A nanobody against Mycobacterium tuberculosis alpha-mannosidase

The surface covered by this nanobody was a patch of strands and neighbouring loops on alpha-mannosidase from Mycobacterium tuberculosis, where greasy side chains lay among charged ones. All structures and binding effects described here came from computation, and none was measured.

Target sequence: MPFTLGAGAHLQADIALSIPAGAPPGPYPVRAQLRVVDTAVPAAWRQVVEDVCVVTVGADSDLEELVYLVDGPADIELAAGDRARLAVTIGSRAHAELALDAHSISPWGTWEWIGPPALGAVLPARGMAKLAFDVTPPAWLEPGQWWALVRVGCAGQLVYSPAVKVSVT

Starting nanobody: DVQLVESGGGLVQPGGSLRLSCAASESIIRRNNMAWYRQGPGEQRELVAVILLDGFALYADSVKGRFTISRDNAKNMVYLLMSNLRPEDTAVYYCNRRSTAPWGQGTQVTVSS

Structure prediction before any mutation:
Amino acid sequence: MPFTLGAGAHLQADIALSIPAGAPPGPYPVRAQLRVVDTAVPAAWRQVVEDVCVVTVGADSDLEELVYLVDGPADIELAAGDRARLAVTIGSRAHAELALDAHSISPWGTWEWIGPPALGAVLPARGMAKLAFDVTPPAWLEPGQWWALVRVGCAGQLVYSPAVKVSVT
Amino acid sequence: DVQLVESGGGLVQPGGSLRLSCAASESIIRRNNMAWYRQGPGEQRELVAVILLDGFALYADSVKGRFTISRDNAKNMVYLLMSNLRPEDTAVYYCNRRSTAPWGQGTQVTVSS
Repeated sequence: MPFTLGAGAHLQADIALSIPAGAPPGPYPVRAQLRVVDTAVPAAWRQVVEDVCVVTVGADSDLEELVYLVDGPADIELAAGDRARLAVTIGSRAHAELALDAHSISPWGTWEWIGPPALGAVLPARGMAKLAFDVTPPAWLEPGQWWALVRVGCAGQLVYSPAVKVSVT
Repeated sequence: DVQLVESGGGLVQPGGSLRLSCAASESIIRRNNMAWYRQGPGEQRELVAVILLDGFALYADSVKGRFTISRDNAKNMVYLLMSNLRPEDTAVYYCNRRSTAPWGQGTQVTVSS
């Protein structure tokens, strides 16, 4: 849907989600795409794609054949100004070492304190790797609850953790 | 109602062996991937080994080659055979299906001369 923003303006939009009948159980990333049609903007900046949340359908997702979630994450509770970890452990059945990349996913407006930036790591052959992102709510943050999860890319697969609750007191 | 019961811990000399056992009051073990965790004094609980439903096992680097995880789905049991034990293996050992599920009491393993 097209819109125009002036300097210093911002937009809030509601997007309706529909789950197709027969969709397999499991987590589904919701991806927003922003496309800028103003030709005065450099081409590299005319499209932004961001995973904005995960919707879980039914039972747990299908088992991964090669790379899979072994453990985590857990719900987080902390005071503003404190530090906690958003962590997962990923396992591999592969007979070779694999490179993996991971991103924390959390609501708009939390990116300064839930899990930026992305992480790279090595997933050992037939081994495990632990990945952790800092959760560091600033001391001035008012109490509230948010969601967060981890997306891991490895060996042509994407593995999503369940979403967890982040509670700041 | 559902509880995980760890057993088989004790005091052992360096280089010794122990076999830990994990039982459950329901079919939790034969229906889940299972793991052993340990927590040393003043440390956070850490993952030691994982066994998948089909018997595929994974190990933390610190225990590879020394520890063996196994399962007996017919008996609803998981085991951890620990060999060539070292003082740094001293910890309370826990089994669980994942770190976010309720924990049992654990079993103490102490390795000292």

Numbering runs sequentially along each chain, rather than following an antibody scheme. At the start, the binder's CDR2 loop supplied much of the interface: V50 met target V70, L52 and L58 met target Y68, and D54 and F56 flanked target R93. Framework L47 rested against target M128, while framework Y37 and CDR3 residue S99 hydrogen-bonded to target D71. Each step mutated the binder and was compared with the reference, the best design up to that point.

Step 1. D54L, in CDR2, reduced predicted binding. The aspartate had formed a salt bridge with target R93, and with leucine the complex could no longer be modelled reliably. Leucine is similar in size but uncharged, so the lost charge pairing was the likely cause.

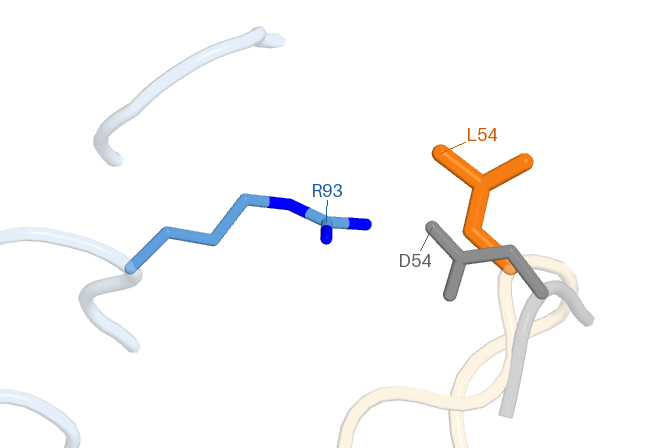
D54L on the earlier design's pose near target R93, with the old side chain gray, the new one orange and target residues blue. In every panel, a dashed line is a polar contact in that particular model; the text counts only contacts that most of the models share.

Step 2. L58E, also in CDR2, scored below the reference. The leucine had lain against target Y68, G127 and M128, whereas the variant found no dependable placement. Burying a carboxylate on that largely nonpolar surface would probably be costly.

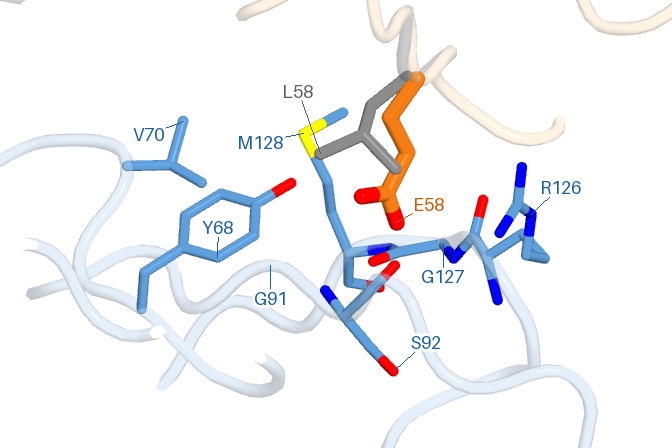
L58E on the earlier design's pose, among target Y68, G127, M128 and their neighbours.

Step 3. F56Y/L58T gave a poorer predicted binder, with an uncertain position on the target. F56 had leaned on target R93 and R126, and tyrosine added a hydroxyl to its ring. Threonine made position 58 shorter and more polar. Either mutation could have disturbed the CDR2 packing.

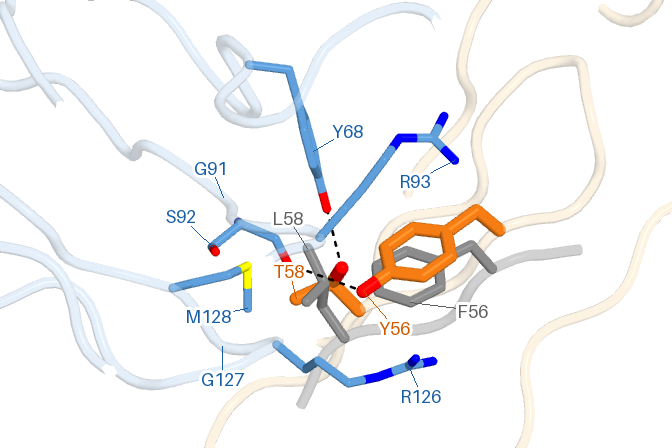
F56Y/L58T with target Y68, R93, R126 and M128.

Step 4. With L52V, predicted binding was reduced. The leucine had touched the ring of target Y68, and the valine variant had no trustworthy binding geometry. Valine is still hydrophobic, but it branches right beside the backbone, a shape that may have suited this part of CDR2 poorly.

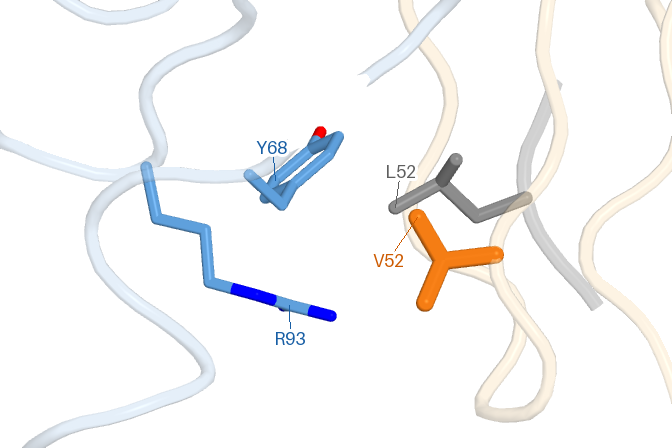
L52V beside target Y68 and R93.

Step 5. Y59I left predicted binding essentially unchanged, and the reference was retained. Tyrosine and isoleucine alike only grazed target M128, suggesting that this CDR2 side chain contributed little.

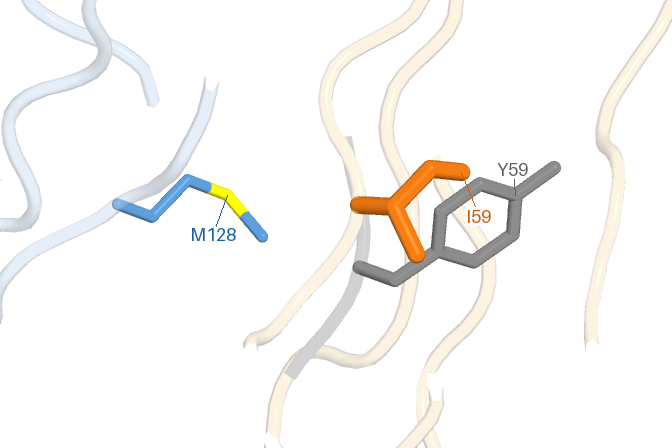
Y59I near target M128.

Step 6. S99Y, in CDR3, scored below the reference. The serine had hydrogen-bonded to target D71 through both its backbone and its side chain, but the tyrosine variant could not be placed with confidence. Tyrosine carries its hydroxyl at the far end of a rigid ring, probably ill positioned to take over that role.

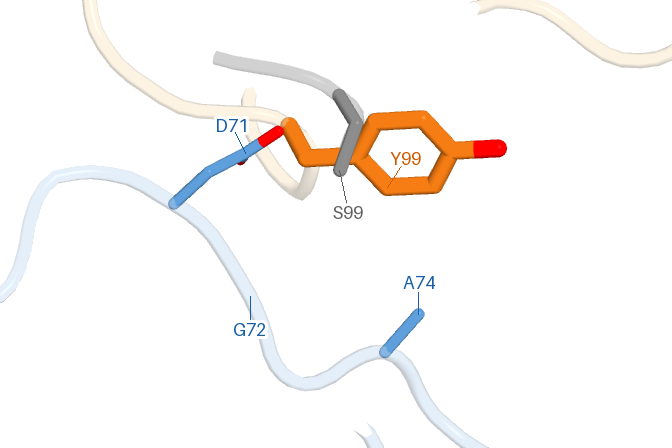
S99Y with target D71, G72 and A74.

Step 7. R31K/N32Y scored about level with the reference and was not kept. Neither CDR1 position made a lasting contact with the target before or after, which fitted the lack of effect.

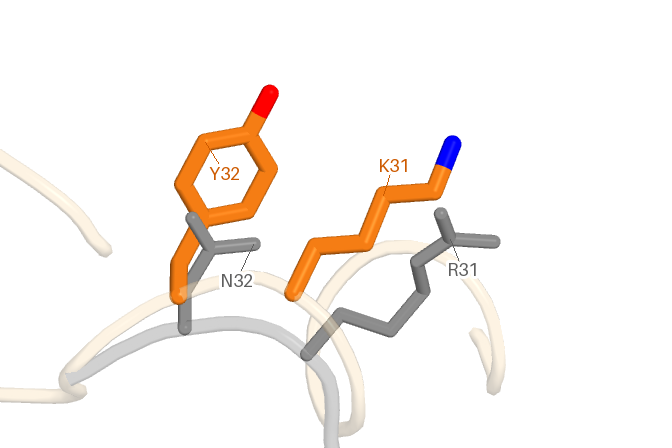
R31K/N32Y, with no target residue close enough to be drawn.

Step 8. S99F made a poorer predicted binder. The serine's hydrogen bonding to target D71 gave way to an unresolved binding mode. Phenylalanine offers a carboxylate no polar group, and together with the tyrosine result this suggested that an aromatic ring did not suit the spot.

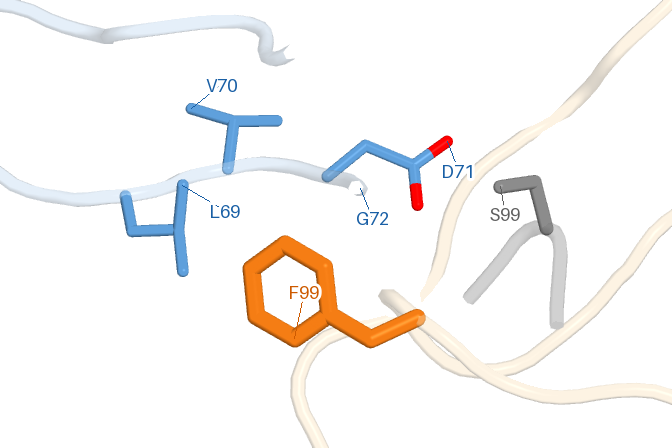
S99F on the earlier design's pose, beside target L69, V70, D71 and G72.

Step 9. Predicted binding was reduced by L52Y. A tyrosine might in principle stack with target Y68, where the leucine had rested, yet no convincing complex emerged. The larger ring may have crowded the space between CDR2 and the target.

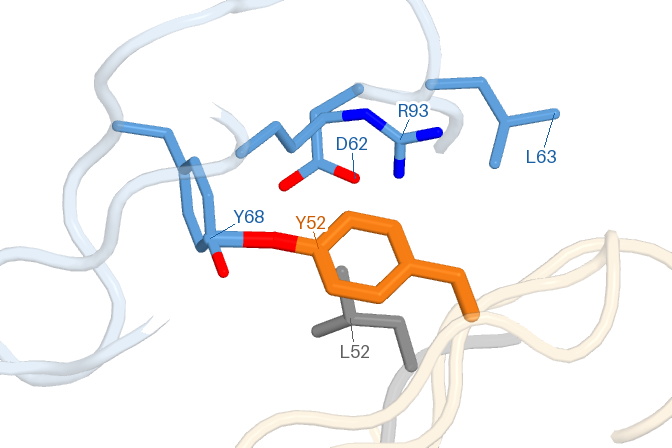
L52Y with target D62, L63, Y68 and R93.

Step 10. F56L/R98V scored below the reference, and its placement was doubtful. Leucine removed the flat ring that had faced target R93 and R126, while valine removed a CDR3 arginine that had just brushed target D71. The ring had the more substantial contacts, but the two effects could not be separated.

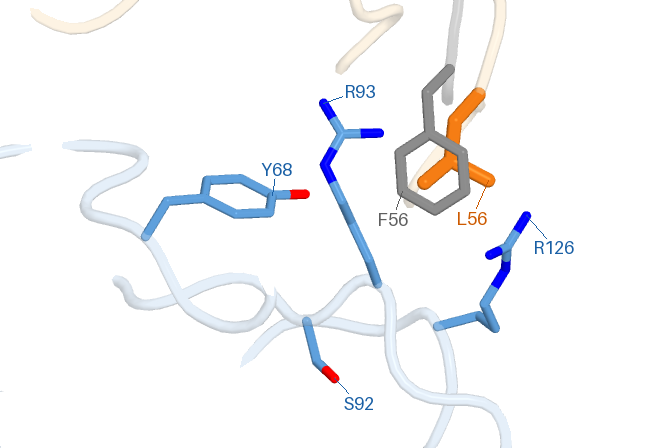
F56L with target Y68, S92, R93 and R126.

Step 11. L52F/F56K was a poorer predicted binder, again without a reliable model of the complex. It enlarged the residue facing target Y68 and put a positive charge where F56 had met target R93 and R126. Crowding and charge repulsion were both plausible explanations.

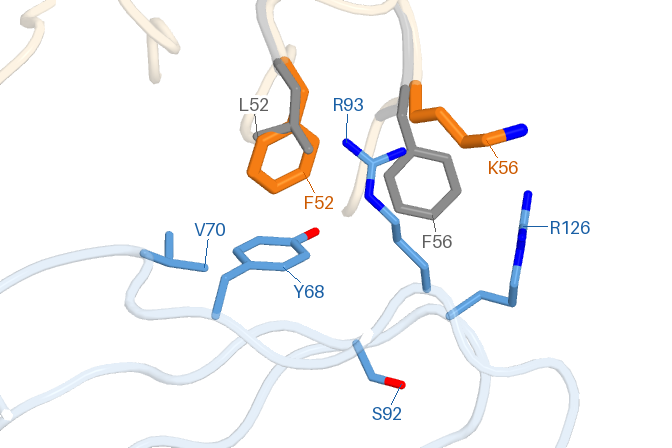
L52F/F56K on the earlier design's pose, with target Y68, R93 and R126.

Step 12. R31K/V50F improved predicted binding and became the reference. Position 31 remained away from the target, while F50 kept the valine's contact with target V70. The broader ring may have covered that hydrophobic side chain more fully. This made V50F the likelier contributor, although it was never tested alone.

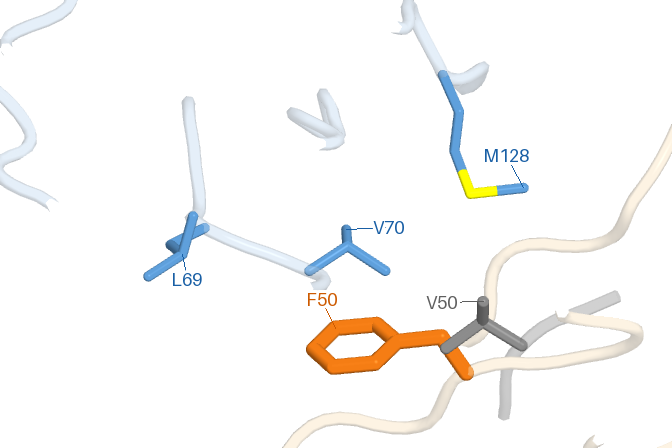
V50F with target L69, V70 and M128.

Step 13. F56Y, now on its own, scored below the new reference. The phenylalanine had nestled against target S92, R93 and R126, and adding just a hydroxyl left the binding mode uncertain. The site seemed to fit a plain ring closely, perhaps with no room or partner for a polar tip.

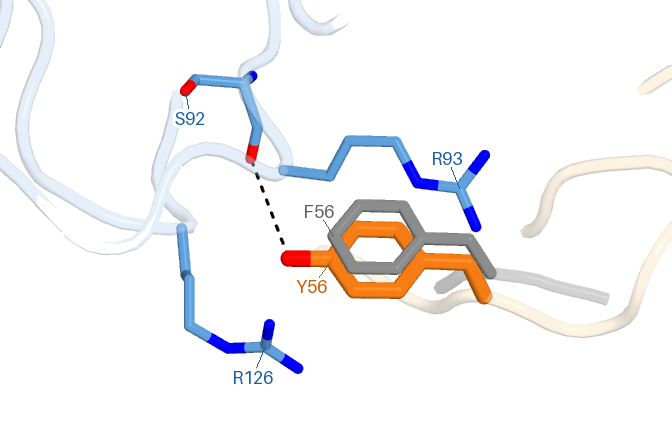
F56Y beside target S92, R93 and R126.

Step 14. S99R gave a better predicted binder and was carried forward. Arginine replaced the serine's hydrogen bonds with a salt bridge to target D71 and also lay against target A74. Elsewhere, binder L47 gained contact with target V70. Unlike the aromatic rings, a flexible, positively charged chain could complement the aspartate, which probably explained the gain.

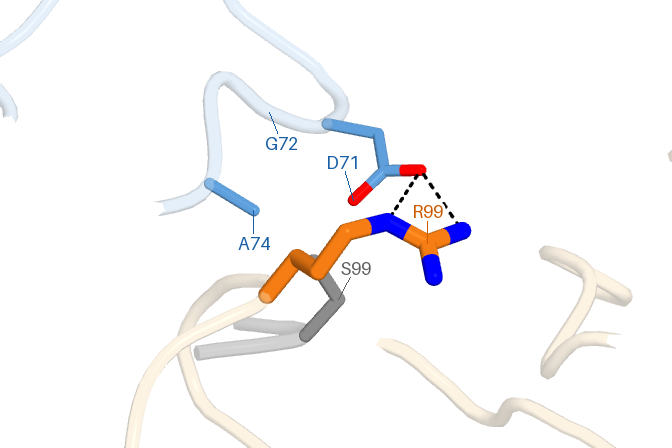
S99R with target D71, G72 and A74.

Step 15. K31R/L58I scored far below the reference. Position 31, restored to arginine, still made no steady contact. L58 had by now spanned target G91, R126, G127 and M128, but isoleucine reached only G127 and M128, and binder R99 lost touch with target A74. The altered branching at 58 was the likelier culprit, suggesting that shape mattered there as well as hydrophobicity.

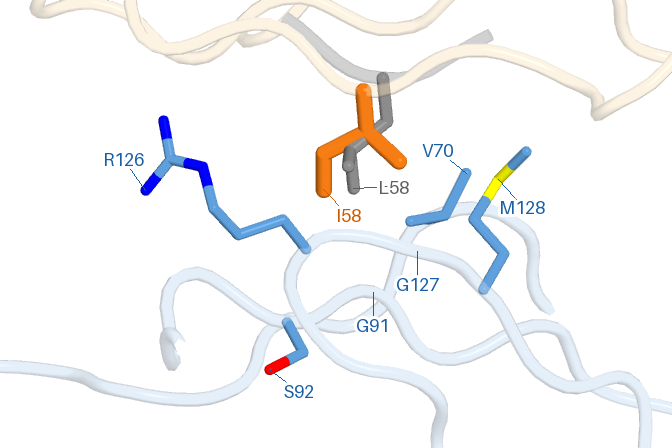
L58I among target G91, R126, G127, M128 and their neighbours.

Step 16. With L52A, predicted binding was greatly improved, and this design became the reference. Alanine still touched target Y68, and binder R98 gained contact with target L69. Those contacts alone did not explain so large a gain. Since valine and tyrosine had both fared worse than leucine, albeit in an earlier background, a tiny, unbranched side chain may have let the surfaces settle together more easily.

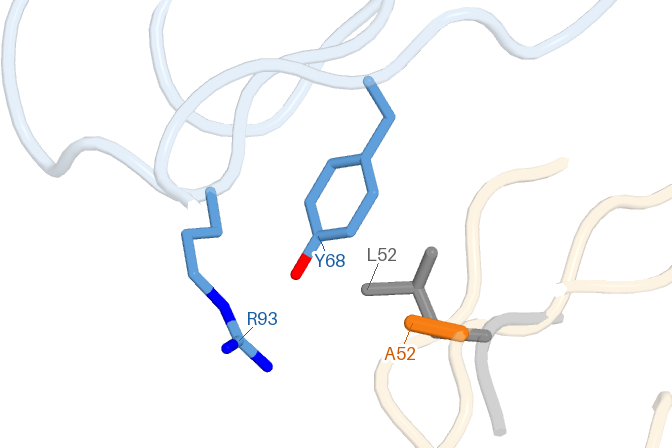
L52A beside target Y68 and R93.

Step 17. F50R/F56I was a far poorer predicted binder, with no credible placement on the target. F50 had covered target Y68 and V70, and F56 had met target Y68, S92, R93 and R126. Both rings were removed at once, one for a charge on a hydrophobic patch and the other for a branched aliphatic chain, so the loss could not be assigned to either.

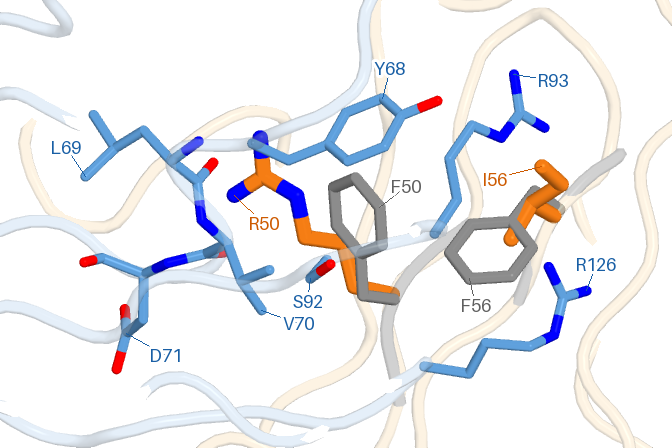
F50R/F56I on the earlier design's pose, with target Y68, V70, R93 and R126.

The best design overall was the one from step 16, carrying R31K/V50F/L52A/S99R. It scored far above the starting nanobody in predicted binding, and its interface was modelled with confidence.

Final nanobody: DVQLVESGGGLVQPGGSLRLSCAASESIIRKNNMAWYRQGPGEQRELVAFIALDGFALYADSVKGRFTISRDNAKNMVYLLMSNLRPEDTAVYYCNRRRTAPWGQGTQVTVSS

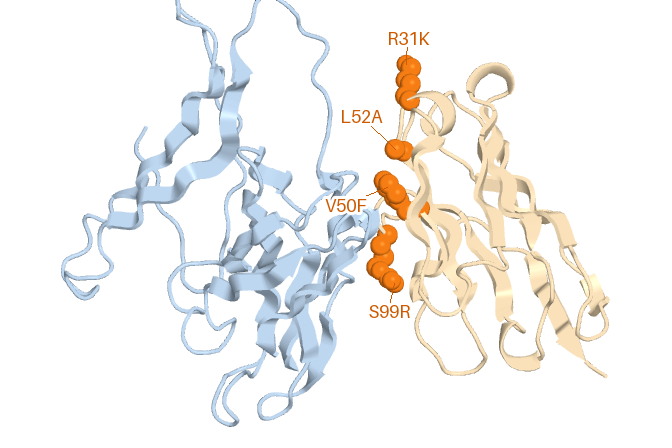
The whole final complex, with the target pale blue, the binder pale orange and side chains that differ from the start as orange spheres.

Taken together, the predictions favored a closely fitted hydrophobic centre with complementary charges on either side. Over target Y68 and V70, they preferred phenylalanine at binder position 50 and a small alanine at 52. They favored an unmodified phenylalanine at 56, against target Y68, S92, R93 and R126, and leucine at 58, against target G91, G127 and M128. For the charges, they favored aspartate at 54, paired with target R93, and arginine at 99, which paired with target D71 and hydrogen-bonded to the backbone of G72. Framework Y37 and L47 also supported the interface around target D71 and V70, though neither was varied.

The things to avoid, on these predictions, were losing the charge at 54, aromatic rings at 99, and valine or large rings at 52. Every design that replaced F56 or L58 also fared worse, even with close chemical relatives, although most of those steps carried a second mutation. The substitutions tried at 31, 32 and 59, away from the interface or at its edge, appeared to matter little.